# Fitting a nanobody to a helical face of a plasmid stabilization protein

How do you cover an oily patch without burying the charges beside it unpaired? That was the problem posed by this plasmid stabilization protein from Campylobacterota, whose largely helical site mixed hydrophobic side chains with carboxylates. All structures and outcomes here were computed by a prediction model, and none was tested experimentally.

Target: MEQSVRFDLEFDVIVQFIAKDSPLRALKFFDEVIDKIENIPNNPYAYRKKENAIDKNVRELIYKGYTIPFEIDNKKQKIIILGIFNQNLWE

Starting nanobody: QVQLQESGGGLVQAGGSLRLSCAASGNISPYSTEGWYRQAPGKEREFVAAILSENVILYADSVKGRFTISRDNAKNTVYLQMNSLKPEDTAVYYCASKSRSYWGQGTQVTVSS

This is the structural model for those sequences.
Amino acid sequence: MEQSVRFDLEFDVIVQFIAKDSPLRALKFFDEVIDKIENIPNNPYAYRKKENAIDKNVRELIYKGYTIPFEIDNKKQKIIILGIFNQNLWE
Amino acid sequence: QVQLQESGGGLVQAGGSLRLSCAASGNISPYSTEGWYRQAPGKEREFVAAILSENVILYADSVKGRFTISRDNAKNTVYLQMNSLKPEDTAVYYCASKSRSYWGQGTQVTVSS
Repeated sequence: MEQSVRFDLEFDVIVQFIAKDSPLRALKFFDEVIDKIENIPNNPYAYRKKENAIDKNVRELIYKGYTIPFEIDNKKQKIIILGIFNQNLWE
Repeated sequence: QVQLQESGGGLVQAGGSLRLSCAASGNISPYSTEGWYRQAPGKEREFVAAILSENVILYADSVKGRFTISRDNAKNTVYLQMNSLKPEDTAVYYCASKSRSYWGQGTQVTVSS
């Protein structure tokens, strides 16, 4: 399983935003997201397809109002975490 | 399984410094979070500092500017540099990993006035 540079940067921003309110909540959020991502390989096709399914191998994990798109690469048997964003942000 | 071992505690005068180490062994994930917590007698364990990623480090307000957490990935060791120590920093300091699923044995820090 791989995490993209985009995911790492977006995740860092979100965690730092939460930490302004509460470092403990930021720590908990960080651990929970990592735990959810690490569970993706157990059943990657159980997650919903990305809207406008142009890429059939892209699925989405939804957690606490955040969307975490990931790509399934069956040939290399790996999952690529593409990003993390709030559903109210379309970028 | 991960095993954590703290070291570097001791007795120090107010205004002094100590450096704590937390050595990790076993099956260590590259995405493990590591953090420091402390517990004074008669009080609940409280958060001190954590490294979440290369760019995200968290501190409790009570230690900001005085304590610095760092990591040496080659040694699988996390450090807590504690400067400008106060008697209120007296506690047993614990390191913890992976959502606080793994804890060390604790190391005593005593700051005398």

In the starting model, binder CDR2 supplied most contacts: L52 lay against target L27 and F30, L58 against target P23, A26 and L27, and S53 and N55 hydrogen-bonded to target D12 and Q16, respectively. Each design was made from, and compared with, the parent sequence, meaning the best so far. Edited positions always belong to the binder.

## S29N/L52F

Predicted affinity following S29N/L52F turned out lower. Binder S29 had no stable contact, whereas L52 had rested on target L27 and F30. Phenylalanine may have been too bulky there, but the variant could not be placed reliably.

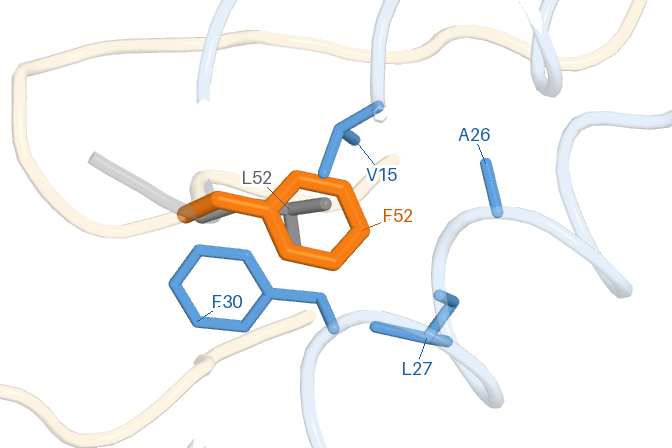
L52F overlaid on the parent pose near target L27 and F30, with the old side chain gray, the new one orange and target residues blue. The close-ups each come from a single predicted structure, whose polar contacts are dashed; some don't hold up in repeat predictions, and the text doesn't count them.

## Y31D/L52S

Next to the parent sequence, Y31D/L52S was predicted to bind far worse. Binder Y31 had leaned on target Q3, and L52 on target L27 and F30. No dependable pose emerged; losing hydrophobic surface and adding negative charge near an acidic face could both have hurt.

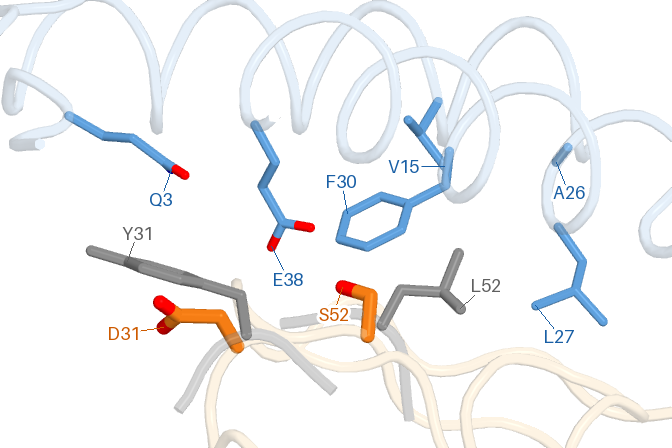
Y31D/L52S overlaid on the parent pose near target Q3, L27, F30 and E38.

## N55G/L58K

Modelling suggested that N55G/L58K cost the binder much of its affinity. Binder N55 had made a backbone hydrogen bond with target Q16, and L58 had covered target P23, A26 and L27. Lysine's charge probably suited that nonpolar patch poorly, though the new pose was uncertain.

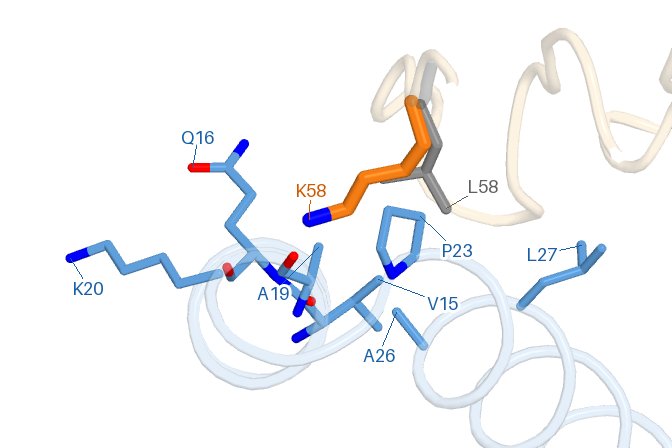
L58K overlaid on the parent pose near target P23, A26 and L27.

## S29T/N55G

Modelled with the target, S29T/N55G was seemingly a weaker binder, with no trustworthy pose. Since binder S29 had lacked a steady contact, one possibility is that glycine loosened the CDR2 turn bonded to target Q16.

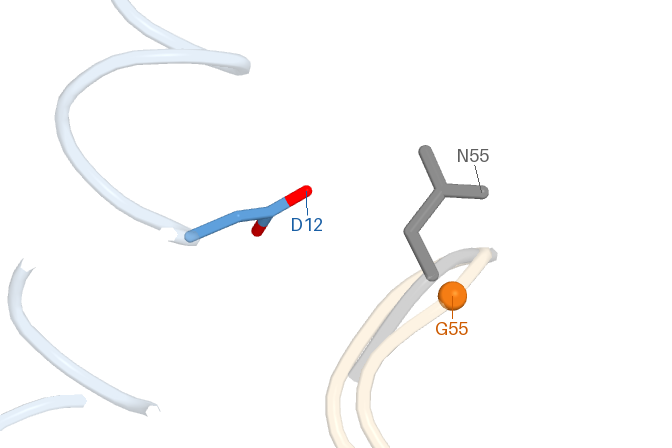
N55G beside target D12.

## S53H/L58V

S53H/L58V was a predicted loss for binding. It removed the hydroxyl-bearing partner of target D12 and shortened the side chain over target P23, A26 and L27. Either could have mattered, and the complex was too uncertain to say more.

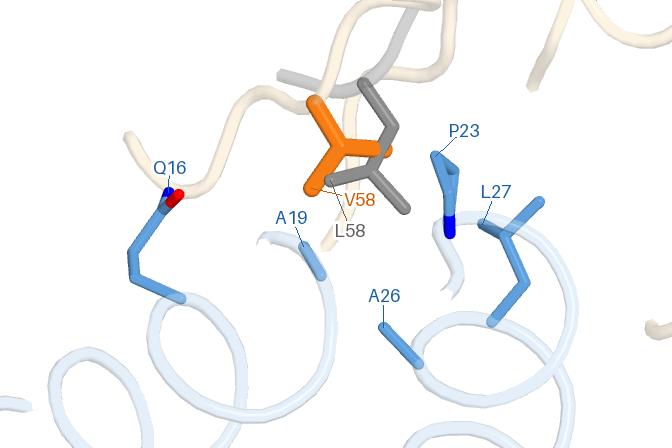
L58V near target P23, A26 and L27.

## T33I/R100G

Computed affinity after T33I/R100G came out higher, and both edits were carried forward. Binder T33 had grazed target F30 and D31, and R100 target L27; neither replacement held a contact. Binder E34 also ended up near the like-charged target D31, so the contacts did not explain the gain.

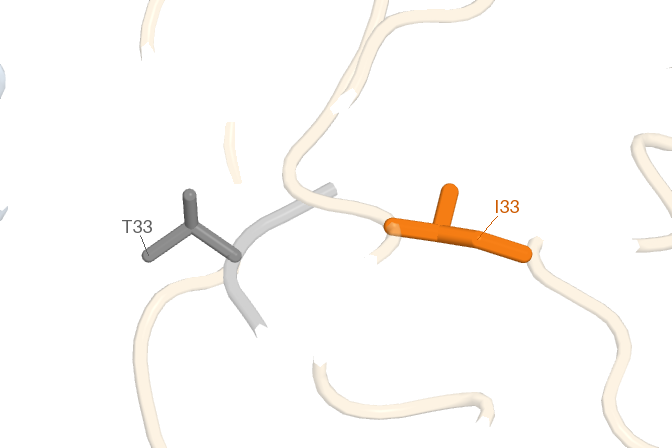
T33I, with the previous binder overlaid on the new pose and no target residue close enough to draw.

## N55D/Y59H

Compared with the new parent sequence, N55D/Y59H bound worse in the model. Binder position 55 lost its backbone hydrogen bond with target Q16 and only brushed target D12, where the two carboxylates may have repelled. Binder position 59 lost a faint contact with target P23.

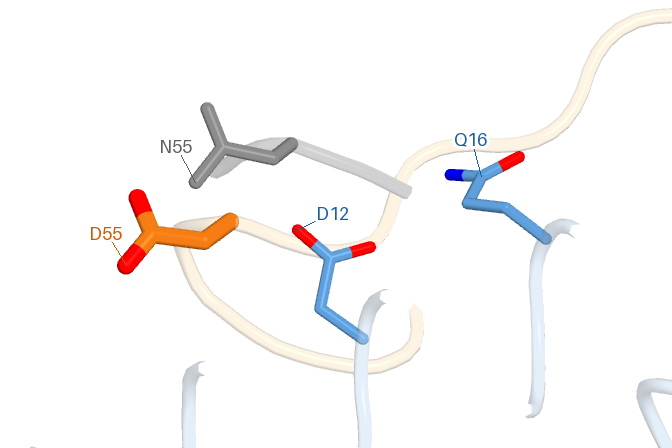
N55D beside target D12 and Q16.

## L58F/K98D

With L58F/K98D, modelling suggested a large loss of affinity, and the pose became unreliable. Binder L58 had contacted target P23 and L27, while K98 had lain against target D31 and formed salt bridges with target D35 and E38. Reversing that charge was a plausible cause, though not an isolated one.

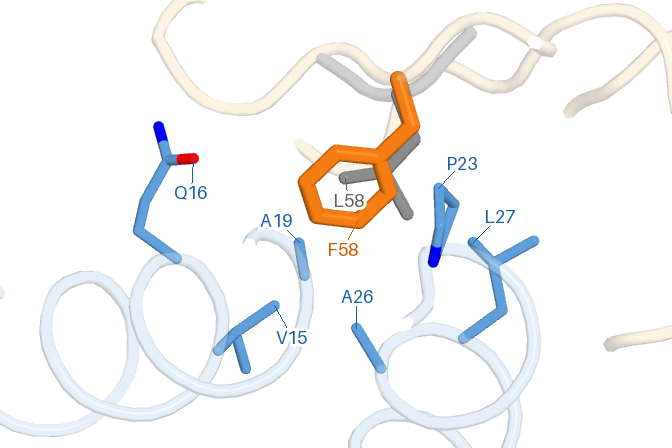
L58F near target A19, P23 and L27.

## E34H/L52V

The modelled E34H/L52V variant seemed no different as a binder and was not kept. Histidine removed the like-charge pairing with target D31, and valine retained target F30 while trading target L27 for V15. CDR1 gained contacts with target Q3, I34 and E38, but binder N55 lost its bond to target Q16, so the changes may have cancelled.

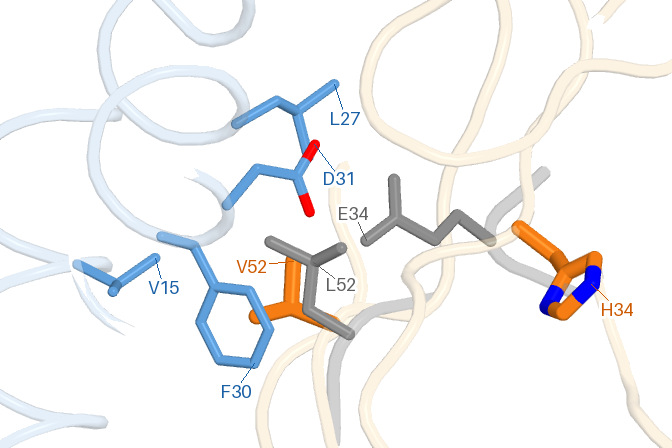
E34H/L52V near target V15, L27, F30 and D31.

## V56Y/L58V

V56Y/L58V was a large predicted loss for binding and yielded no credible pose. Binder V56 had nestled against target D12, V15 and Q16, where tyrosine may not have fitted. Valine may also have fallen short of target P23 and L27, which binder L58 had reached.

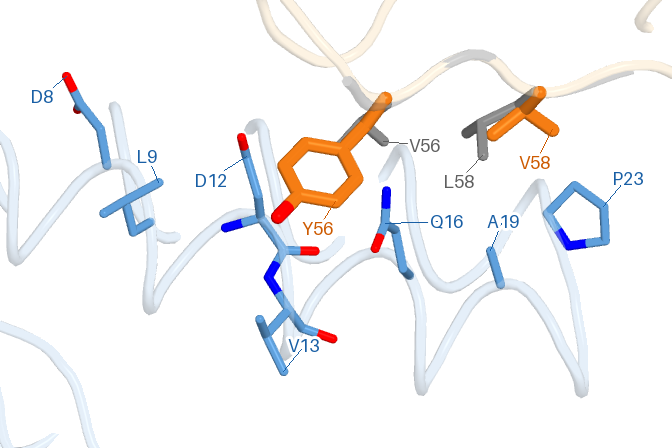
V56Y/L58V overlaid on the parent pose near target D12, Q16 and P23.

## S32A/I33S

Predicted affinity rose following S32A/I33S, which became the parent sequence. Neither position had held a steady contact. Now binder A32 skimmed target F30 and D31, while S33 sat against that ring and hydrogen-bonded to the aspartate through both backbone and side chain. A small hydroxyl apparently suited this boundary between oily and charged surface. Binder S29 also gained a hydrogen bond to target E38, and Y31 reached target Q3 and I34.

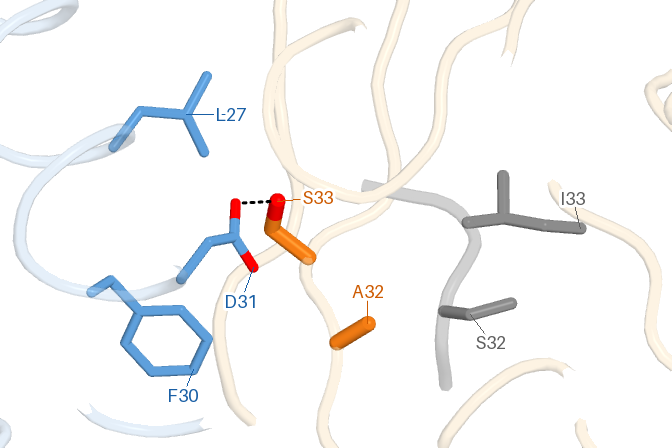
S32A/I33S near target L27, F30 and D31, with the previous binder overlaid on the new pose.

## S33F/V56A

Against that parent sequence, S33F/V56A was expected to bind far worse. Binder F33 contacted target L27 and F30 but gave up serine's hydrogen bonds to target D31. Binder A56 scarcely reached target D12 and Q16, which valine had covered. The added ring apparently could not repay those losses.

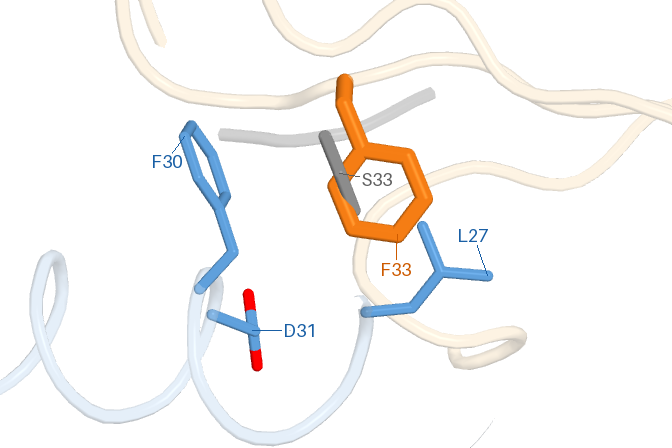
S33F near target L27, F30 and D31.

## L52A/L58F

Modelling indicated that the binder gained affinity upon L52A/L58F, and both edits stayed. Binder A52 kept target F30 but released target L27. Binder L58 had by then contacted only target P23, whereas F58 spread across target V15, A19, P23, A26 and L27. Shrinking one side chain may have made room for the other. The result also pointed toward K98D as the trouble in L58F/K98D.

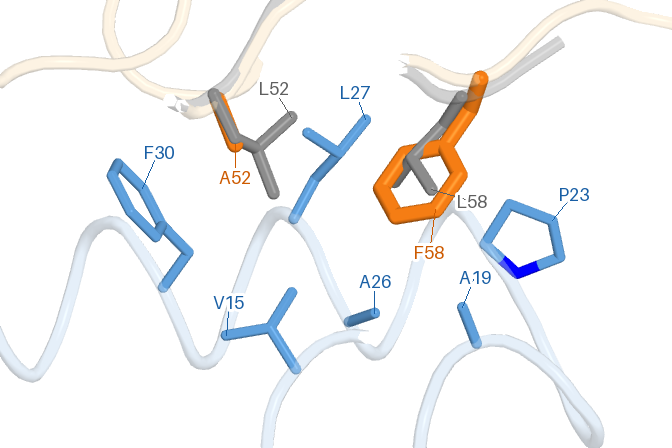
L52A/L58F among target V15, A19, P23, A26, L27 and F30.

## Y31F/A32T

In the modelled complex, Y31F/A32T appeared a much weaker binder. Binder F31 met target Q3 and I34 as tyrosine had, and T32, like alanine, only grazed target F30 and D31. These contacts left the drop unexplained.

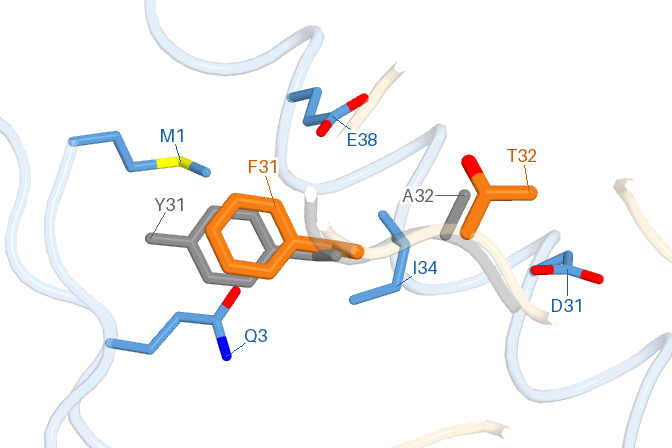
Y31F/A32T near target Q3, D31, I34 and E38.

## S53G/S99T

S53G/S99T was a computed loss for binding. Binder G53 forfeited serine's hydrogen bond to target D12. Binder T99 still bonded to target D31 but lost the backbone-mediated bonds with target L27 and D31. Contacts with target Q3 and Q16 elsewhere also went, suggesting a wider loosening.

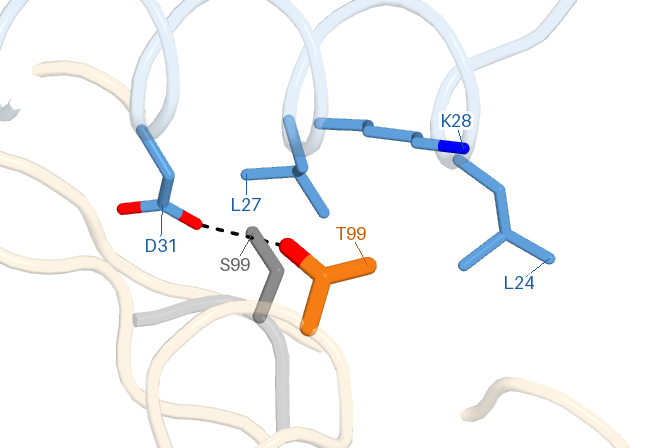
S99T near target L24, L27, K28 and D31.

## Y31L/E34K

Predicted affinity following Y31L/E34K proved higher, and the pair was kept. Binder L31 retained target I34 but let go of target Q3. Binder K34, like the glutamate before it, had no steady contact, although its charge may have complemented the acidic face from a distance. Elsewhere, binder K98 settled against target D31, while binder F47 and F58 shed some packing.

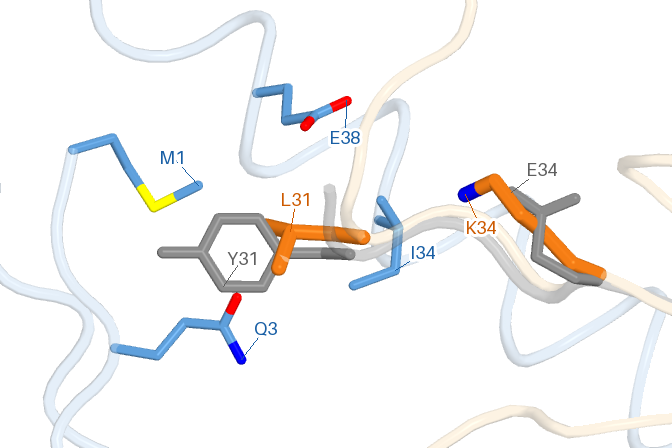
Y31L/E34K with target M1, Q3, I34 and E38.

## A52Y/K98I

Relative to the parent sequence, A52Y/K98I was predicted to bind far worse. Tyrosine may have crowded target F30, where alanine had fitted, and isoleucine could not replace binder K98's salt bridge to target D35. Without a reliable pose, both explanations remained inferences.

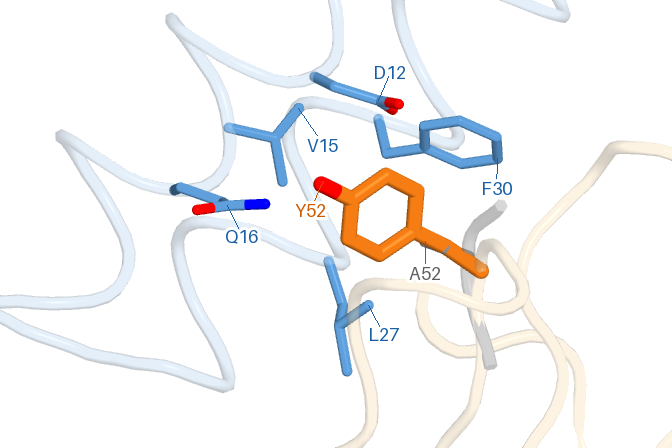
A52Y near target V15, L27 and F30.

## Y31L/S32A/T33S/E34K/L52A/L58F/R100G

The best design overall carried these accumulated edits. It had a confidently modelled interface and was predicted to bind far better than the starting nanobody.

Final sequence: QVQLQESGGGLVQAGGSLRLSCAASGNISPLASKGWYRQAPGKEREFVAAIASENVIFYADSVKGRFTISRDNAKNTVYLQMNSLKPEDTAVYYCASKSGSYWGQGTQVTVSS

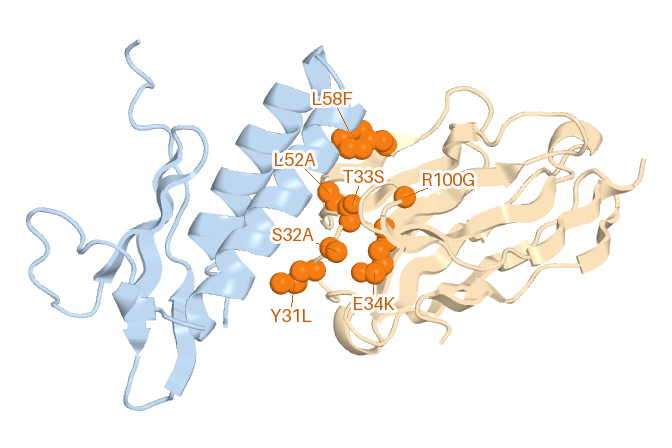
The final complex, with the target pale blue, the binder pale orange and side chains that differ from the start as orange spheres.

## What this target wants

Because edits came in pairs, individual preferences are inferred. For the nonpolar surface, the predictions favored phenylalanine at binder 58 over target A19, P23 and L27, paired with alanine at 52 against target F30. Binder A50 on target L27, L31 on target I34 and a compact V56 on target D12 and Q16 extended the packing.

Around that, they favored partners for the carboxylates: binder S33 for target D31, S53 and N55 for target D12, S29 for target E38, and a positive K98 for target D35. Binder N55 also held target Q16 through a backbone bond.

They disfavored designs with aromatics at binder 33, 52 or 56, lysine or valine at 58, glycine at 53 or 55, new acids at 31 or 55, or loss of the positive charge at 98.